# Fitting a nanobody to an archease surface

The target is an archease domain-containing protein from Anaerolineaceae: MILSGYEEVEHTADVALRVWGEDFFDLLKQSARGMYALMGIKRKHGQKTEVSFEIDPGSMEMQLVDFLNELLFMIDDKAIYFDNFSLLNSMDVLVVSAIGHKIESYQRSIKAVTFHNLDITETKTGCETTITFDV

The starting binder is a 116-residue nanobody: QVQLVESGGGLVRTGGSLRLSCAASGSTSNIGSFKWYRQAPGLQREWIATILEDGDTVYASSVEGRFTGSRENEETVYLYLNNLEPEDTAVYYCEVLMKIGRPSYWGQGTQVTVSS

The two are predicted to dock like this:
Amino acid sequence: MILSGYEEVEHTADVALRVWGEDFFDLLKQSARGMYALMGIKRKHGQKTEVSFEIDPGSMEMQLVDFLNELLFMIDDKAIYFDNFSLLNSMDVLVVSAIGHKIESYQRSIKAVTFHNLDITETKTGCETTITFDV
Amino acid sequence: QVQLVESGGGLVRTGGSLRLSCAASGSTSNIGSFKWYRQAPGLQREWIATILEDGDTVYASSVEGRFTGSRENEETVYLYLNNLEPEDTAVYYCEVLMKIGRPSYWGQGTQVTVSS
Repeated sequence: MILSGYEEVEHTADVALRVWGEDFFDLLKQSARGMYALMGIKRKHGQKTEVSFEIDPGSMEMQLVDFLNELLFMIDDKAIYFDNFSLLNSMDVLVVSAIGHKIESYQRSIKAVTFHNLDITETKTGCETTITFDV
Repeated sequence: QVQLVESGGGLVRTGGSLRLSCAASGSTSNIGSFKWYRQAPGLQREWIATILEDGDTVYASSVEGRFTGSRENEETVYLYLNNLEPEDTAVYYCEVLMKIGRPSYWGQGTQVTVSS
């Protein structure tokens, strides 16, 4: 059994991922990795950048959508995608650090992450959801 | 509020070239990236390039090597379409992404028609 991961959901008009993780932060990481895989991103070799993201408090669904939409903004604004996510906690705001890489090209643009049928549920091994993208 | 106007479309033969332009006006102090899309009849709109604030351009794999984006200034970008084929026939759209509040605005499009 694979304890965390992602897979594309077949045979829909919309682009969607099924995502699962051992906890909520792992779910965020798997969601980011799955979204980038759907886009078909090719990395440009070169200098890496270190970035921090602040995620406002709210439901897990709100935080997931906000996190992924911030990642999409970084693609559109700086042509950077991220890996090596680390969680830095605060009393009021989640802070996530990551390593940014320049993008050479990608196959498919994603416009936004939507709340459509978004429901993060507990499982025996962690949590899971299905994410629908606006392309 | 920002208004976008695309121009430069037209009728060309296979193998020809065009330069499209997208000019923003209005409240332009907050402009970030410009994105180019195209939509052929009966097909979904296709993203083709993003031109960043600093002029760097990222391309869809499908057009890499044939199309070139450039940025004249904060309000104006170009898309050079080279070695055109009939399959490139579409309405080409420009979108601008604003940095603050992050709304986006769209132009009405410019028609490119490639004849055999």

The site on the target combines helix residues D76, D77 and K78, loop residue A79, and a stretch of strand and loop from K102 to S109. All three of the nanobody's binding loops (CDRs) meet the target, as does its framework. Numbering is sequential along each chain, with no antibody scheme applied.

All structures and effects on binding here are computed estimates, untested by experiment. Each round alters the parent, the best design so far, and its changes carry forward only if they improve on it.

## The loops around target D76

Round 1: what do S33F, T50N, D56L and L97I do together? Binder S33 hydrogen-bonds to the backbone of target D76, and binder L97 rests against that aspartate. Binder T50 grazes target D76 and Y106, while binder D56 brushes target K102.

Prediction: The set is strongly deleterious, leaving no reliable binding pose. Phenylalanine cannot supply serine's hydrogen bond, though any of the four changes could be responsible.

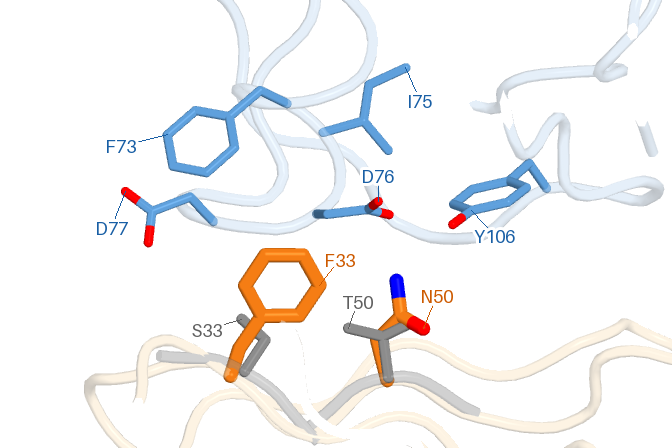
S33F and T50N are overlaid on the parent's pose near target D76 and Y106, with old side chains gray, new ones orange and target residues blue. In every panel, a dashed line is a polar contact in that particular model; some don't hold up in repeat predictions, and the text doesn't count them.

Round 2: how about S33V, E53S, T57V and K99R? Besides the bond from S33 to target D76, binder K99 lightly touches target F73 and D77. Binder E53 and T57 have no lasting contacts.

Prediction: This too is strongly deleterious, and the nanobody's placement becomes uncertain. Valine's lack of a hydroxyl is one possible cause.

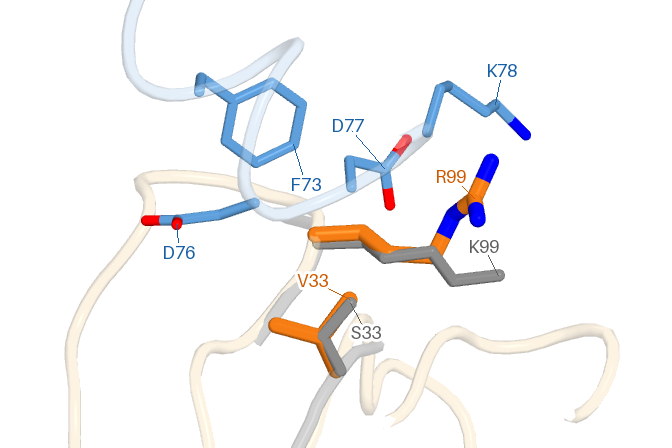
K99R and S33V are overlaid on the parent's pose near target F73, D76, D77 and K78.

Round 3: what does R102P do alone? This CDR3 arginine forms a salt bridge with target E70 and lies against target F73.

Prediction: The change is strongly deleterious, with no dependable pose. Proline removes the charge and reach of arginine, which this parent probably relies on.

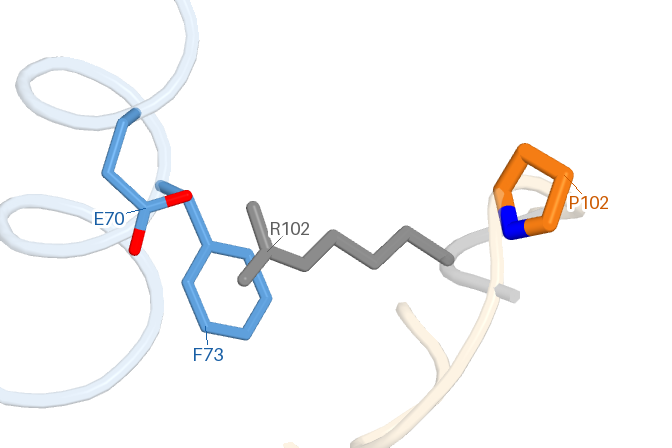
R102P is overlaid on the parent's pose beside target E70 and F73.

## CDR2 and CDR3

Round 4: what follows from E53A and Y59L? In CDR2, E53 has no regular partner, and Y59 skims target S105 and Y106.

Prediction: The pair is beneficial, and both changes enter the parent. Binder A53 still has no partner, L59 skims target E104, S105 and Y106, and binder K35 loses a hydrogen bond to target S109. These contacts do not explain the gain.

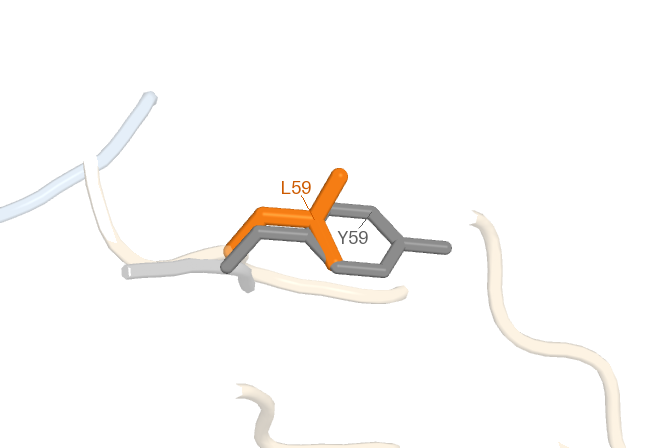
Y59L is shown with no target residue close enough to draw.

Round 5: how do K99R and R102P fare together? Binder K99 grazes target D77, while binder R102 still engages target E70 and F73.

Prediction: The effect is strongly deleterious, and no clear pose emerges. Arginine at 99 apparently cannot make up for the one lost at 102 in this parent.

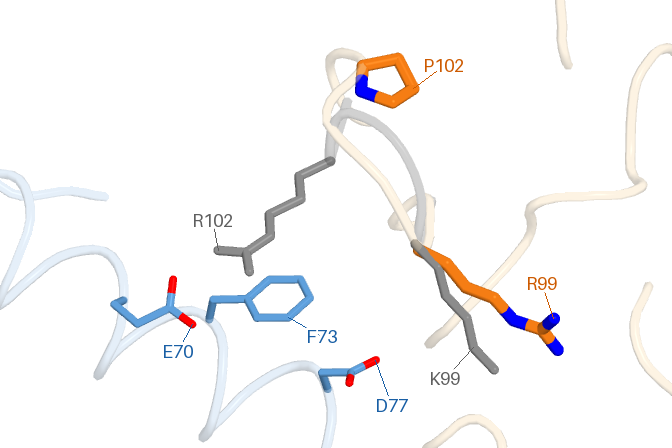
R102P and K99R are overlaid on the parent's pose near target E70, F73 and D77.

Round 6: what about L52P with L59K? Binder L52 sits against target K78 and A79, and binder L59 brushes target E104 through Y106.

Prediction: The pair is strongly deleterious, with no trustworthy placement. Proline may distort CDR2, but its effect cannot be separated from the lysine's.

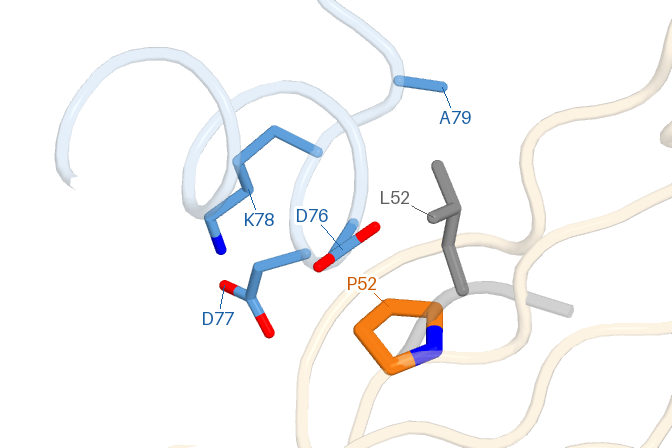
L52P is shown with target D76, D77, K78 and A79.

Round 7: what does R102P do alone in the current parent? It again replaces the arginine that meets target E70 and F73.

Prediction: It remains strongly deleterious. The nanobody adopts a different pose, with P102 against target E22 and D26 and its backbone hydrogen-bonded to target K29. The move suggests that the original site has lost an anchor.

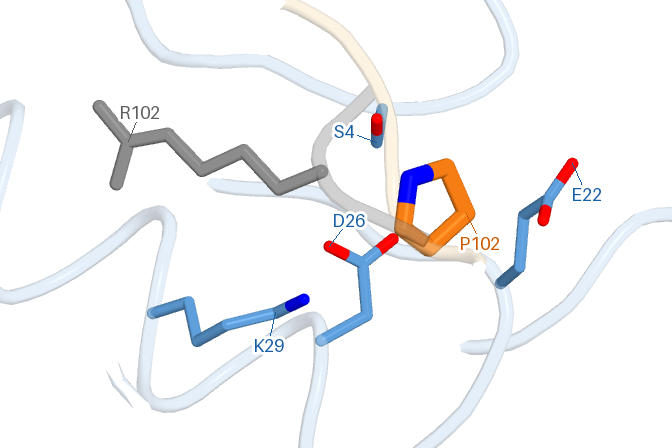
R102P is shown near target E22, D26 and K29, with the parent overlaid on the variant's pose.

## The helix and its neighboring loop

Round 8: what happens with S33D and D56Y? Binder S33 bonds to the backbone of target D76, and binder D56 only just reaches target K102.

Prediction: Together they are strongly deleterious, leaving the pose unresolved. An aspartate at 33 may be repelled by target D76 and D77, although this round isolates neither change.

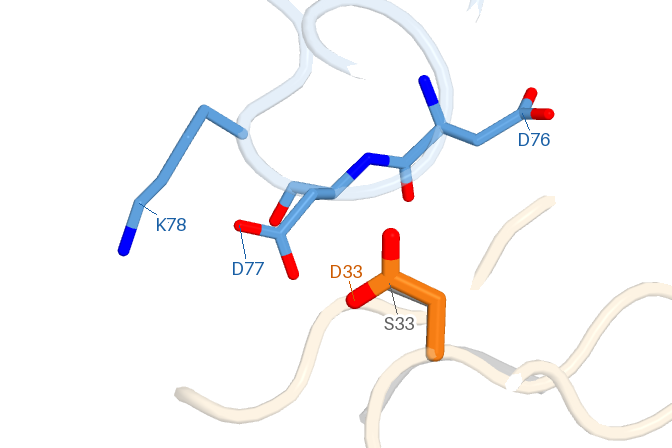
S33D is overlaid on the parent's pose beside target D76, D77 and K78.

Round 9: how do L52Y, V58I, K99F and R102M perform? In the parent, L52 contacts target K78 and A79, and V58 contacts target Y106. Binder K99 grazes target D77, and binder R102 meets target E70 and F73.

Prediction: The combination is strongly deleterious and yields no convincing complex. Removing two positive charges near target acids could contribute, as could the extra bulk in CDR2.

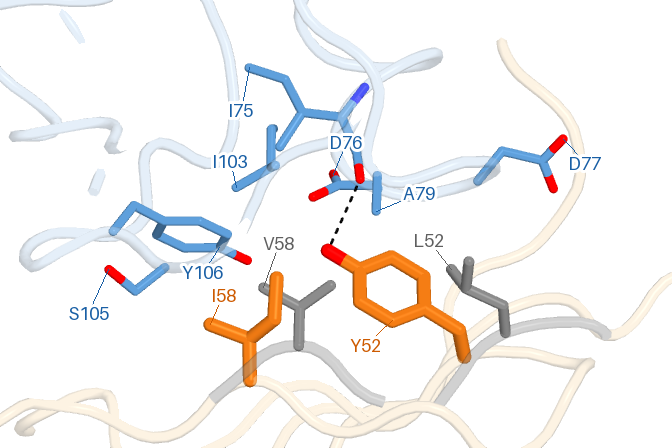
L52Y and V58I are shown with target residues including D76, A79, I103 and Y106.

Round 10: what comes of L52M and L59E? The first leucine leans on target K78 and A79, and the second skims target E104 through Y106.

Prediction: The result is strongly deleterious, without a settled pose. Glutamate may be repelled by target E104, or flexible methionine may fit less snugly than leucine.

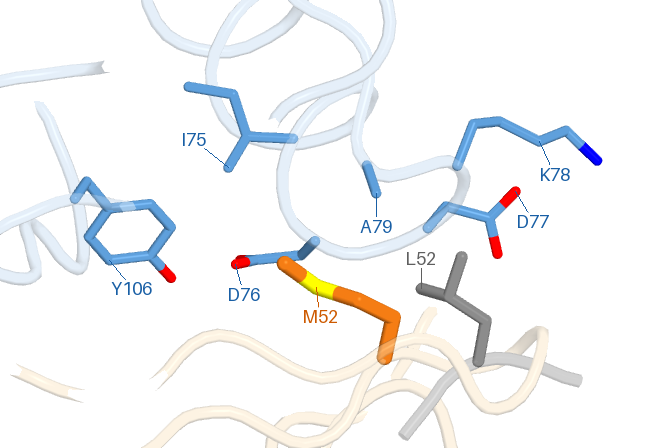
L52M is shown with target I75 through A79 and Y106.

Round 11: what if S33T, L52E, V58I and L59M come together? Binder S33 bonds to target D76, and binder L52 meets target K78 and A79. Binder V58 rests on target Y106, which L59 also brushes.

Prediction: The set is strongly deleterious, and the pose shifts. Binder T33 now hydrogen-bonds to target N84, while binder E52 and I58 lie against target K48 and I99, with E52 salt-bridging the lysine. A charge in place of leucine may disfavor the original site.

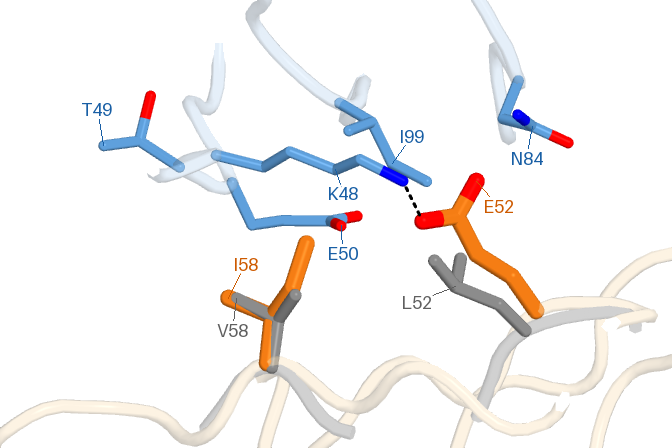
L52E and V58I are shown near target K48, N84 and I99, with the parent overlaid on the variant's pose.

Round 12: what does S33G do by itself? It removes the side chain that bonds to the backbone of target D76.

Prediction: Glycine is strongly deleterious, and the binder cannot be placed reliably. Since it adds no bulk, the lost hydrogen bond or a looser CDR1 is the likely cause.

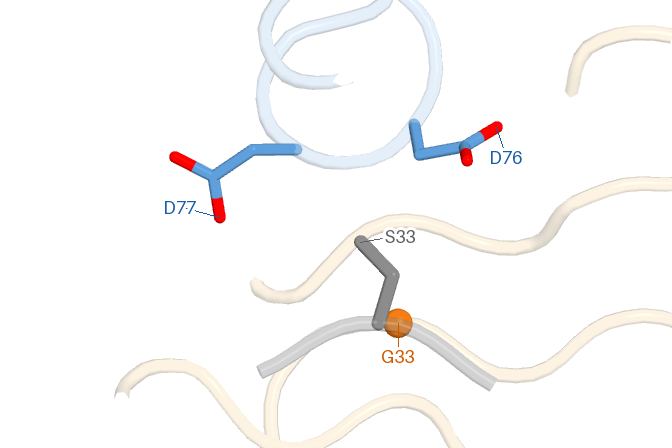
S33G is shown beside target D76 and D77.

Round 13: what results from N30G, L52I, K99R and R102P? Binder N30 has no lasting contact, and L52 meets target K78 and A79. Binder K99 grazes target D77, and binder R102 engages target E70 and F73.

Prediction: The combination is beneficial, and all four changes carry forward. Binder I52 covers target D77 as well as K78 and A79. Binder R99 forms a salt bridge with target D77, despite the like charge of K78 nearby, while binder G30 and P102 make no persistent contact. Elsewhere, binder D56 gains a salt bridge to target K102, and binder V58 settles against target A79 and I103.

K99R and R102P were deleterious as a pair in this same parent, so N30G, L52I or both make the difference. Isoleucine, which branches closer to the backbone than leucine, may seat CDR2 well enough that the old CDR3 anchor becomes dispensable.

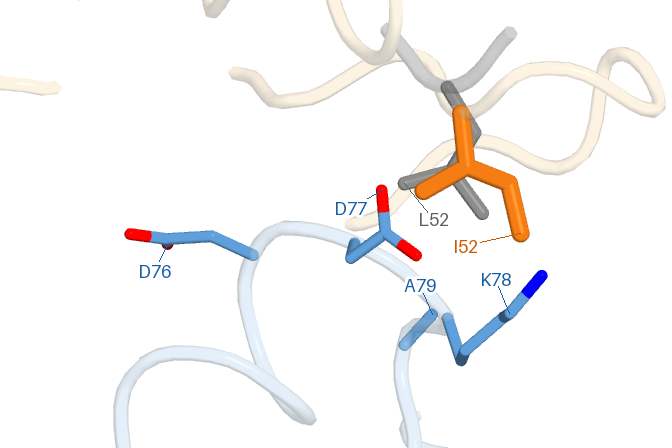
L52I is shown with target D76, D77, K78 and A79.

## Polar positions across the three loops

Round 14: what is the effect of S104T? This CDR3 serine has no consistent contact with the target.

Prediction: The change is deleterious. Threonine makes no steady contact either, so the interface offers no explanation.

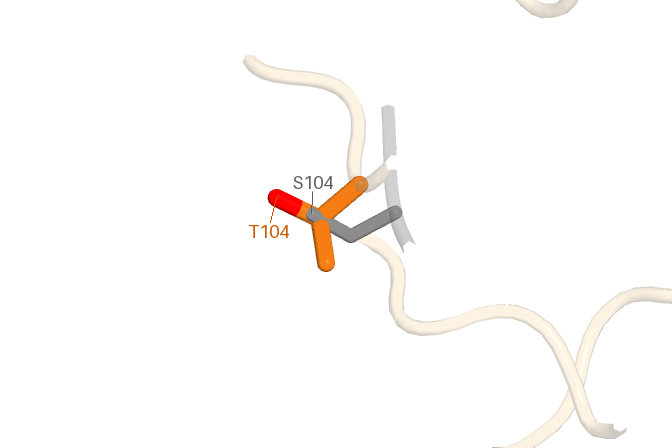
S104T is shown with no target residue close enough to draw.

Round 15: how does K35L fare? This CDR1 lysine forms a salt bridge with target D76.

Prediction: Leucine is strongly deleterious, and no credible pose remains. A nonpolar side chain probably leaves the target's aspartate without a partner for its charge.

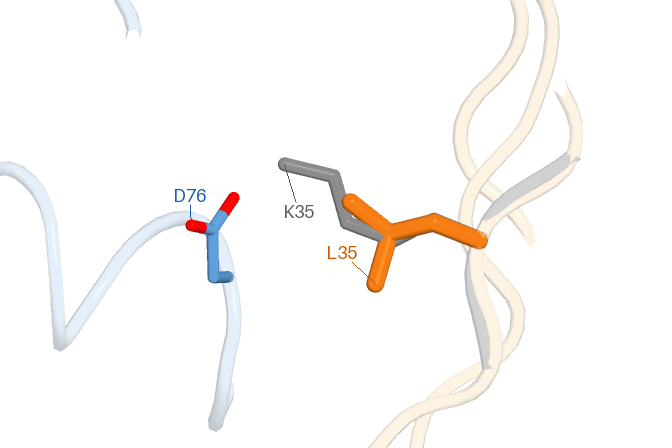
K35L is overlaid on the parent's pose beside target D76.

Round 16: what does D56Y do alone? In this parent, the CDR2 aspartate forms a salt bridge with target K102.

Prediction: Tyrosine is beneficial and is kept. It lies against target K44, A79, K102 and I103 and hydrogen-bonds to the backbone of I103. Lysines have long hydrocarbon stems, so covering them with a ring may be worth more than the salt bridge. This also casts suspicion on S33D in round 8, though the parents differ.

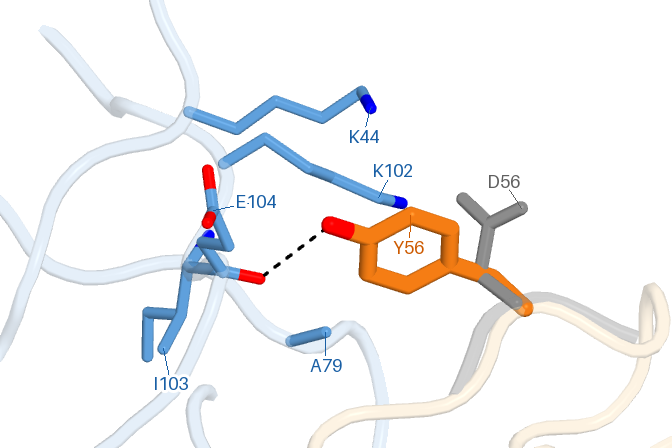
D56Y is shown with target K44, A79, K102, I103 and E104.

## The whole interface

The best design carries N30G, L52I, E53A, D56Y, Y59L, K99R and R102P, and is predicted to be far better than the start.

Its sequence is: QVQLVESGGGLVRTGGSLRLSCAASGSTSGIGSFKWYRQAPGLQREWIATIIADGYTVLASSVEGRFTGSRENEETVYLYLNNLEPEDTAVYYCEVLMRIGPPSYWGQGTQVTVSS

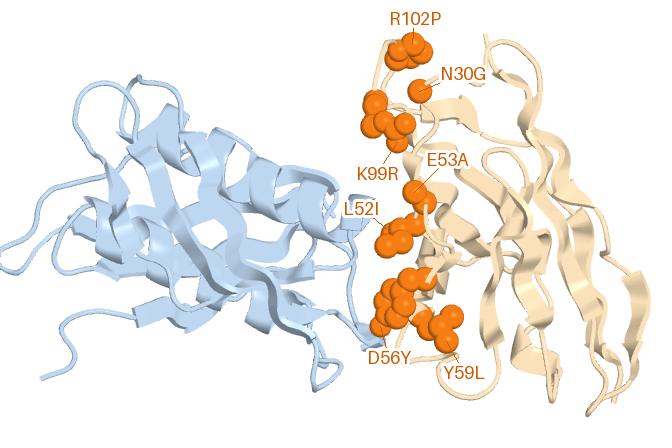
The final complex shows the target in pale blue and the binder in pale orange, with side chains that differ from the start as orange spheres.

The predictions favor a binder that surrounds target D76 with a small hydrogen-bonding serine at 33 and a positive lysine at 35, with L97 alongside. In CDR2 they favor branched nonpolar side chains, I52 and V58, and an aromatic Y56, together covering the surface around target A79 and I103.

The final model also joins the backbones of binder L59 and S61 to that of target Y106. Framework W47 lies against target Y106 and S109, and binder E64 pairs with target K42, though no round changes these framework residues.

The predictions argue against replacing binder S33 or K35 and, less directly, against proline at 52 or charges at 52 and 59. They favor keeping binder R102 unless other changes compensate: the same proline can be deleterious alone yet belong to a beneficial combination.